# Stepwise mutation of a 72-residue minibinder against a DUF1851 domain-containing protein

The target is a DUF1851 domain-containing protein from *Schumannella*, shown here as a sequence that may be one domain of it.

Target sequence: MPQIPDFVPAAPVPAATIERYRGRIPDPVLAVWQSQGFGDGVGGWLKVIDPDLTIERLGDALPAPGLIPLFATALADIVVWDEARQKSRVLLYRYGRVDPFATNFDLAIGDLSDPEALAEDWLWEPFPAVVARLGRPAYADAFMYVPLLALGGPESPDHLDTGDLLTHVQLITQLAGPLQYV

Starting binder sequence: MDEEIDELKEELRELMEELREAMAANPDNADNEETRKLYKELFKLRAELNEAKEEFKAEEERDDDDGRRRRR

Modelled complex:
């Protein structure tokens, strides 16, 4: 099973959480929970997040019921597992868009070591510049455009600022409206 | 505790409307310092509301447990 590179753990995943999600989420993600825990990797780009906390905090900022949040990026994108459809999506709050994501998480996690995959599949383009300027974000933090792209803000790494990830997602949703889930 | 949440919600609504009006008045100047200050105030207020909601939920859970125990 591939592991997330450059991982900094934040907390172990409780045994009760592992058992509650066993058989419900992709096996490679469960393996990451067991071997690495909640935390972030890829120089701070990718976070393994607590689905229960995320569901509780985000509420209606998640665009459909039954989504299991599994990862977040340093730009406050959220990768969710759609249990009913057995597919994943990435919630791109910065762009007001929901995109399809991988169904093979062994490959998705393995690709985190590939610079071309980070550029093309993860849309991480502004991250190297902003992390060089502001440092690796704390586990609970992300970079967010200020002002929001949806409100007319420029798409420049110089306009990214640090703040609490889940609070950013709530605020984007309030100001720009909910994502349309398809 | 309900009053604090209601006050924070009203303050948040007012600041969101102020931000929307500022952006409508000057949509091509996204690097407006006043707009950035309003957004940061909104972020702080949203975080305060989240904390107040979590504290209210924790108090309700404790009260429900006590009520169930007393009724046995």
């Amino acid at each position: 099973m591939p592991q997330i590179p450059d991982f900094v753990p934040a907390a172990p995943v409780p045994a009760a959480t592992i058992e509650r999600y066993r058989g419900r989420i992709p096996d490679p993600v469960l393996a990451v929970w067991q071997s690495q825990g909640f935390g972030d990797g890829v120089g701070g780009w990718l976070k393994v997040i607590d689905p229960d906390l995320t569901i509780e905090r985000l509420g209606d900022a998640l665009p459909a019921p039954g989504l299991i949040p599994l990862f977040a990026t340093a730009l406050a994108d959220i990768v969710v597992w759609d249990e009913a459809r057995q597919k994943s999506r990435v919630l791109l709050y910065r762009y007001g868009r929901v995109d399809p994501f991988a169904t093979n998480f062994d490959l998705a996690i393995g690709d985190l070591s590939d610079p071309e995959a980070l550029a093309e599949d993860w849309l991480w383009e502004p991250f190297p510049a902003v992390v060089a300027r502001l440092g690796r974000p704390a586990y609970a933090d992300a970079f967010m455009y200020v002002p929001l792209l949806a409100l007319g803000g420029p798409e420049s790494p110089d306009h990214l600022d640090t703040g609490d990830l889940l609070t950013h997602v709530q605020l984007i949703t309030q100001l720009a409206g909910p994502l349309q889930y398809v | 505790m309900d009053e604090e949440i209601d006050e924070l919600k009203e303050e948040l609504r007012e600041l969101m409307e102020e931000l929307r009006e500022a952006m409508a008045a000057n949509p091509d100047n996204a690097d407006n310092e006043e707009t950035r200050k309003l957004y940061k105030e909104l972020f702080k207020l949203r975080a305060e509301l989240n904390e107040a909601k979590e504290e209210f939920k924790a108090e309700e859970e404790r009260d429900d447990d006590d009520g169930r125990r007393r009724r046995r």

None of these binders has been made or tested in a laboratory; the structures and the effects on binding are all computed.

## Step 1: K57H

The first mutation replaced Lys57, in the binder's second helix, with histidine. The starting design had no reliably modelled placement on the target, so no contact could be assigned to Lys57. K57H is predicted to be neutral, and the starting design remained the running best. The mutant's placement was equally uncertain. Histidine is smaller than lysine and usually carries less positive charge, but without a dependable interface the contacts cannot say whether that matters here.

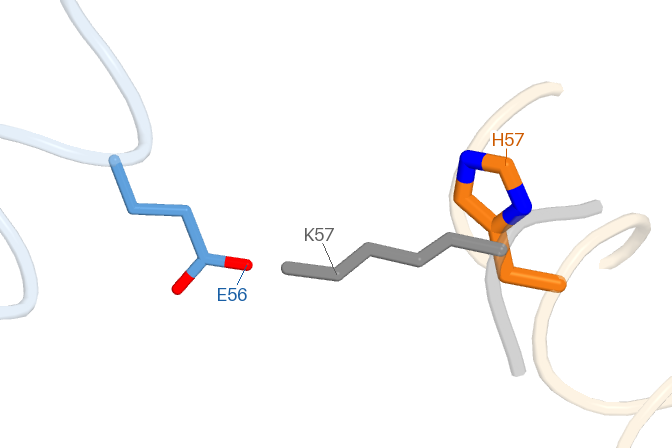
K57H in close-up, with the old side chain in gray, the new one in orange and the target's Glu56 in blue. In every panel, a dashed line is a polar contact in that particular model; the text goes by what most predictions agree on, which may be fewer bonds.

## Step 2: D31G

Asp31 lies in the loop between the binder's two helices. It too had no dependable contact to describe before D31G removed its side chain. Computed binding was essentially unchanged, and the running best stayed as it was. In the mutant model, Gly31 only brushed the target's Pro147. Glycine has no side chain with which to build a larger contact, which may be why little was gained.

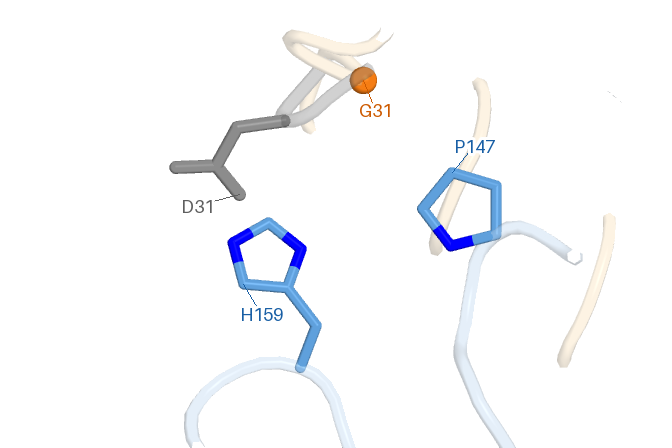
D31G in close-up, near the target's Pro147 and His159.

## Step 3: F43H

Phe43, in the second helix, was replaced with histidine. As before, the parent model gave no trustworthy contacts for the phenylalanine. F43H scores above its parent, a plain predicted gain, and became the running best. The new model had a defined interface, in which His43 lay against the target's Met144, Gly163, Asp164, Thr167, His168 and Leu171. Its side chain also hydrogen-bonded to the backbone of Asp164. A likely reason is that histidine keeps an aromatic ring while adding polar nitrogens, which phenylalanine lacks.

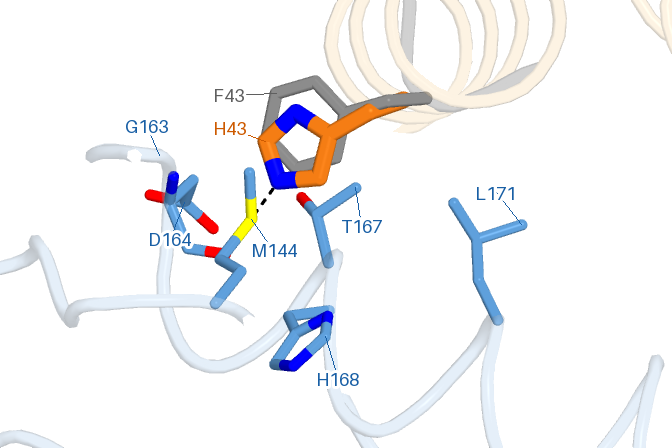
F43H in close-up, with the target's Met144, Gly163, Asp164, Thr167, His168 and Leu171.

## Step 4: D31H

The loop residue Asp31 was mutated again, this time to histidine. In the running best, Asp31 rested against the target's His159. D31H is predicted to be neutral, so it was not carried forward. His31 left His159 and sat against Pro154 instead. One modest contact was exchanged for another, which may explain why computed binding hardly moved.

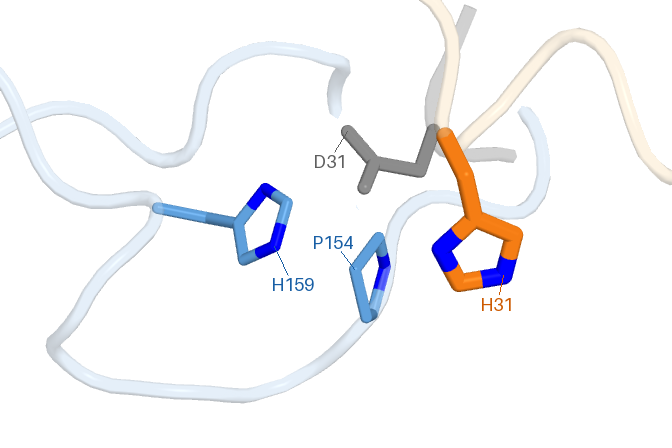
D31H in close-up, with the target's Pro154 and His159.

## Step 5: Y39H

Tyr39, in the second helix, was changed to histidine. The tyrosine had been in contact with the target's Met144, Val146, Leu148, Leu171 and Leu175, and it hydrogen-bonded to His168. With Y39H, computed binding went down, and the running best was kept. The mutant no longer had a reliable placement, so its own contacts cannot be read. The loss is consistent with tyrosine's larger aromatic side chain suiting this largely apolar patch better than the smaller, more polar histidine.

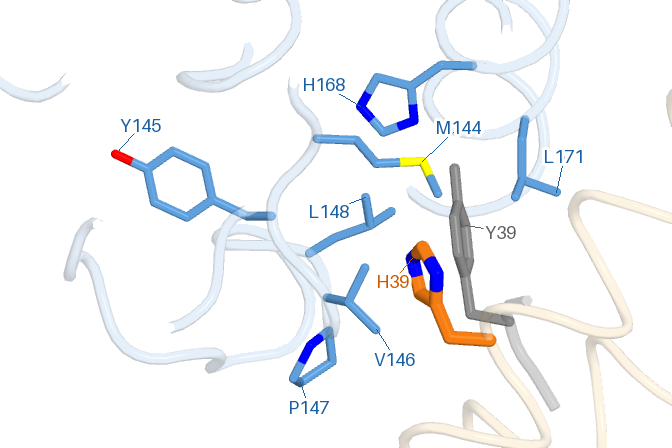
Y39H in close-up, with the target's Met144, Tyr145, Val146, Pro147, Leu148, His168 and Leu171.

## Step 6: M16R

M16R placed an arginine in the first helix, where Met16 had nestled against the target's Gln174 and Leu175. The mutation is predicted to be strongly deleterious, and the running best did not change. No dependable interface remained in the model. The probable cost is that of putting a charged side chain where an apolar one had covered Leu175.

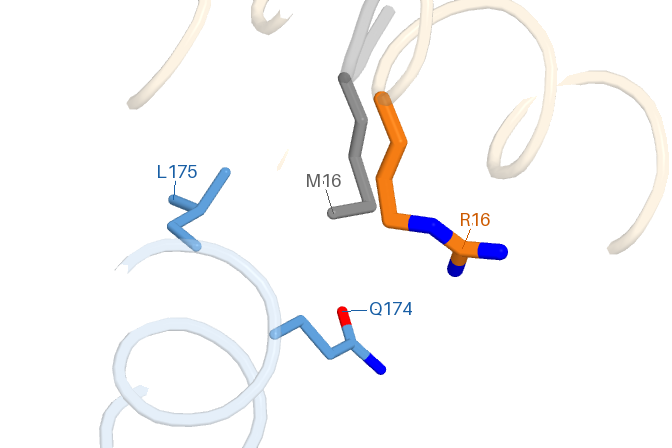
M16R in close-up, with the target's Gln174 and Leu175.

## Step 7: R36H + R46Q

Two arginines in the second helix were replaced together. Arg36 had touched the target's Val146 and Pro147, while Arg46 had lain along Thr167, Gln170 and Leu171. The pair scores far above its parent, and the double mutant became the running best.

His36 kept Val146, gave up Pro147 and gained a hydrogen bond to Asp161. Gln46 kept all three of its neighbors and added a hydrogen bond to Gln174. Elsewhere, the binder's Lys40 formed a hydrogen bond to the backbone of Thr162, while Leu42 lost its contact with Leu175. The new polar contacts plausibly contributed to the large predicted gain, but it belongs to the pair and cannot be divided between the two mutations.

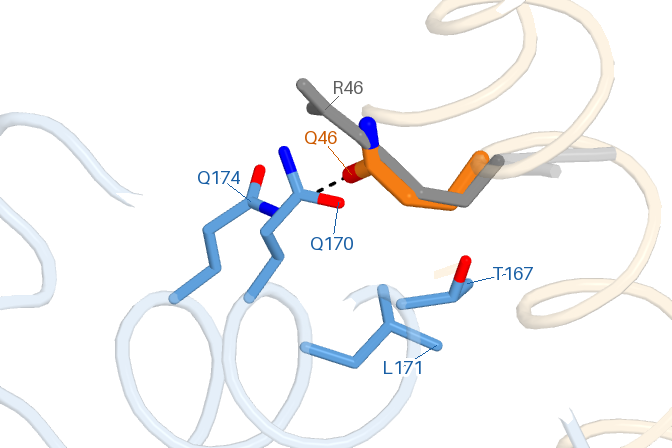
R46Q in close-up, with the target's Thr167, Gln170, Leu171 and Gln174.

## Step 8: L42F + A47R

This step enlarged two side chains in the second helix. Leu42 had only light contact with the target's Leu171 and Leu175, and Ala47 only grazed Thr167. Together the mutations produced a large predicted loss, leaving the running best in place. The model lost its reliable placement, so no new contacts can be assigned. Added bulk, added charge or both may have been poorly tolerated; the joint result does not show which mutation did the harm.

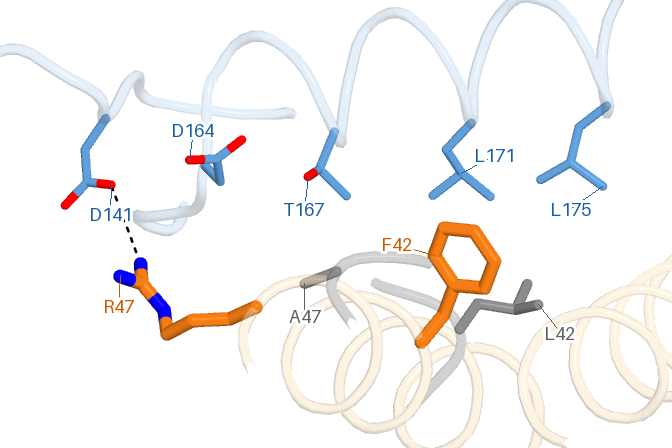
L42F + A47R in close-up, with the target's Asp141, Asp164, Thr167, Leu171 and Leu175.

## Step 9: Q46S

Q46S tested position 46 alone. Gln46 had touched the target's Thr167, Gln170 and Leu171 and hydrogen-bonded to Gln174. The serine mutant scores far below the running best, which was retained. Ser46 reached only Leu171, although the binder's Asp31 gained a hydrogen bond to His159. Serine is polar like glutamine but much shorter, so lost reach is the likely reason.

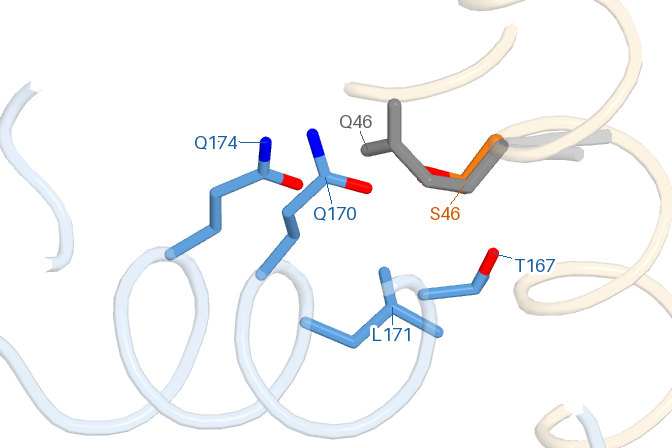
Q46S in close-up, with the target's Thr167, Gln170, Leu171 and Gln174.

## Step 10: M23F

Met23, in the first helix, had rested against the target's Pro147 and Leu151 before M23F introduced an aromatic ring. Computed binding went down, and the mutation was not kept. Phe23 held on to Leu151 but lost Pro147, while the binder's Leu42 picked up Leu175. The rigid ring may fit less well here than flexible methionine, though one contact lost and one gained do not fully explain the result.

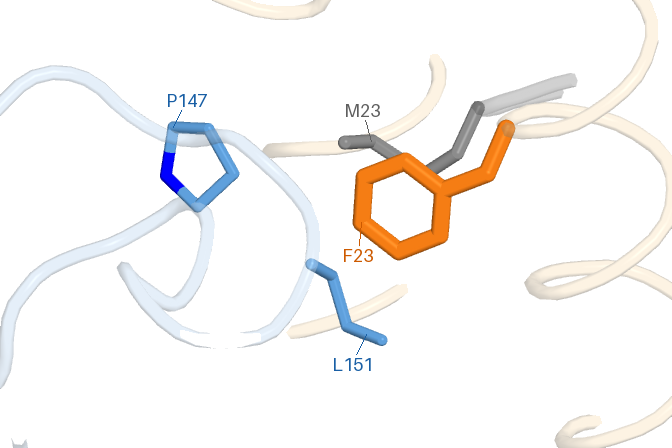
M23F in close-up, with the target's Pro147 and Leu151.

## Step 11: N29W

Asn29, in the loop, had no lasting contact with the target when it was replaced by tryptophan. N29W is predicted to be deleterious, and the running best stood. Trp29 did meet Pro147, Leu151 and Gly152, but the binder's Met23 lost its contact with Pro147. The large ring may have displaced an existing contact rather than simply adding to the interface.

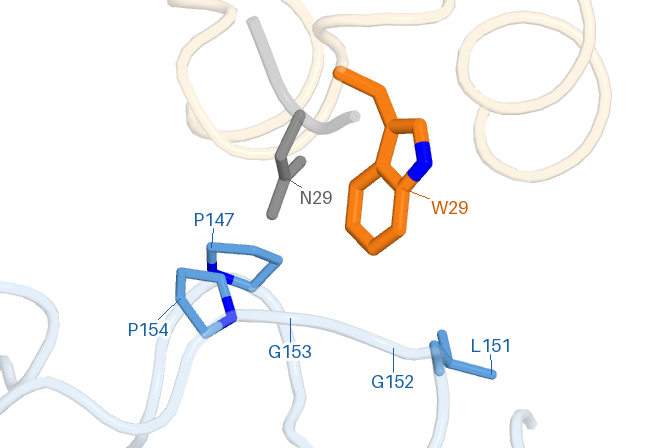
N29W in close-up, with the target's Pro147, Leu151, Gly152, Gly153 and Pro154.

## Step 12: L19Y + N32W

Two aromatic residues were introduced together, one in each helix. Leu19, in the first, had touched the target's Leu175; Asn32, in the second, had no steady contact. The double mutant scores above its parent, a plain predicted gain, and became the running best.

Tyr19 kept Leu175, added contacts with Leu148 and Leu151, and hydrogen-bonded to the backbone of Leu148. Trp32 settled against Pro147, Gly153, Pro154 and His159. The broader aromatic contact probably helped, but the share of each mutation is unknown.

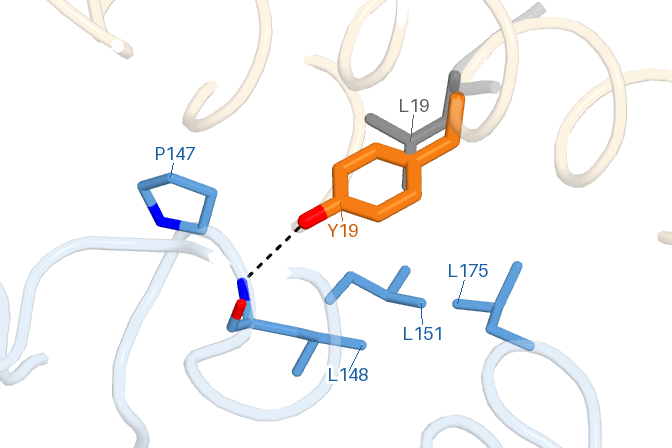
L19Y in close-up, with the target's Pro147, Leu148, Leu151 and Leu175.

## Step 13: T35P + R70S

Thr35 and Arg70 both lie in the second helix. The threonine had only skimmed the target's Pro147, and the arginine had no steady contact. The pair is predicted to be neutral and was not carried forward.

Pro35 made a fuller contact with Pro147, while Ser70 remained without a steady one. Tyr19 also gained Pro147 but lost its packing against Leu148 and Leu151, and Met23 lost Leu151. These gains and losses may roughly offset one another.

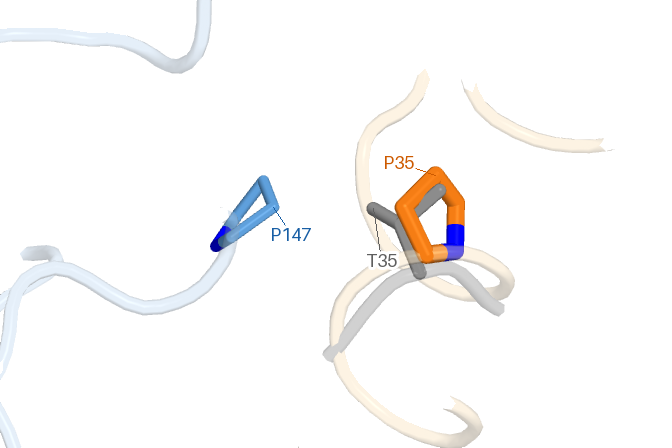
T35P in close-up, with the target's Pro147.

## Step 14: H43N + Q46L

This pair altered two second-helix residues with extensive contacts. His43 had touched the target's Met144, Gly163, Asp164, Thr167, His168 and Leu171, with a hydrogen bond to the backbone of Asp164. Gln46 had met Thr167, Gln170 and Leu171 and hydrogen-bonded to Gln174. The result was a large predicted loss, and the running best was unchanged.

Asn43 kept Met144 and the backbone hydrogen bond, and gained one to Thr167, but its other packing contacts disappeared. Leu46 retained its three neighbors without the bond to Gln174. Lys40 gained packing against Asp161, and Tyr19 lost Leu148. A smaller side chain at 43 and an apolar one at 46 are both plausible causes, and the pair does not separate them.

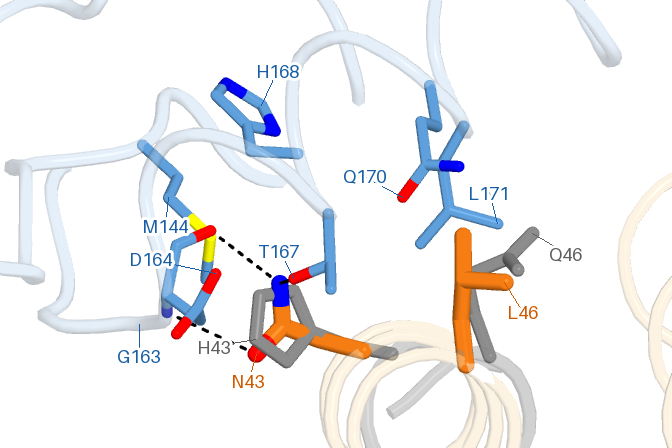
H43N + Q46L in close-up, with the target's Met144, Gly163, Asp164, Thr167, His168, Gln170 and Leu171.

## Step 15: H36M + Q46T

His36 had touched the target's Val146 and hydrogen-bonded to Asp161; Gln46 had its contacts with Thr167, Gln170 and Leu171 and its hydrogen bond to Gln174. Replacing them with methionine and threonine lowered computed binding, and the running best was kept.

Met36 touched Val146 and Pro147 but lost the bond to Asp161. Thr46 reached only Thr167, and the binder's His43 lost Leu171. Fewer polar contacts may account for the drop, with no way to apportion it between the two mutations.

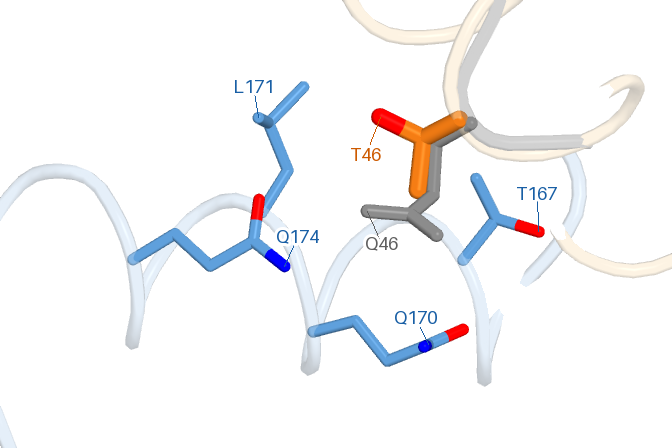
Q46T in close-up, with the target's Thr167, Gln170, Leu171 and Gln174.

## Final design

The best design overall is the one reached with L19Y + N32W, which also carries F43H and R36H + R46Q. It is predicted to bind far better than the starting design.

Final binder sequence: MDEEIDELKEELRELMEEYREAMAANPDNADWEETHKLYKELHKLQAELNEAKEEFKAEEERDDDDGRRRRR

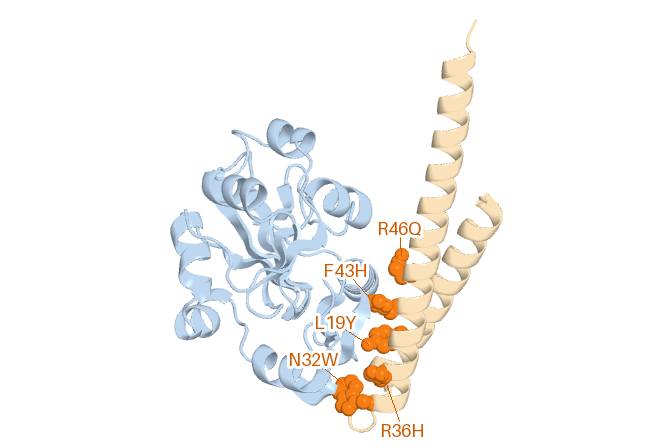
The whole final complex, with the target in pale blue, the binder in pale orange and the side chains that differ from the start as orange spheres.

## What this target wants from a binder

The predictions favor a two-helix surface with an apolar, partly aromatic core and polar side chains placed around it. In the first helix, Met16 and Met23 cover Gln174, Leu175, Pro147 and Leu151; arginine at 16 and phenylalanine at 23 were each predicted to be worse. Tyr19 and Trp32 extend the contact over Leu148, Leu151, Pro154 and His159, although their benefit was seen only jointly.

In the second helix, position 39 favors tyrosine over histidine, while position 43 favors histidine over phenylalanine. Position 46 favors a side chain that is both long and polar: serine alone was much worse, and leucine and threonine failed in pairs. Histidine at 36 can bond to Asp161, but it was tested only alongside changes at 46.

Lys40 and Lys57 form modelled salt bridges with Asp161 and Glu56. Lys40 was never varied, and Lys57 was varied only before a reliable interface existed, so their importance remains open. The loop at 31 appears tolerant.

The predictions advise against charge at position 16, shortening residue 46, and assuming that a larger side chain will help: tryptophan at 29 gained contacts yet scored lower. Enlarging 42 and 47 together also looks unfavorable, with the responsible position unresolved.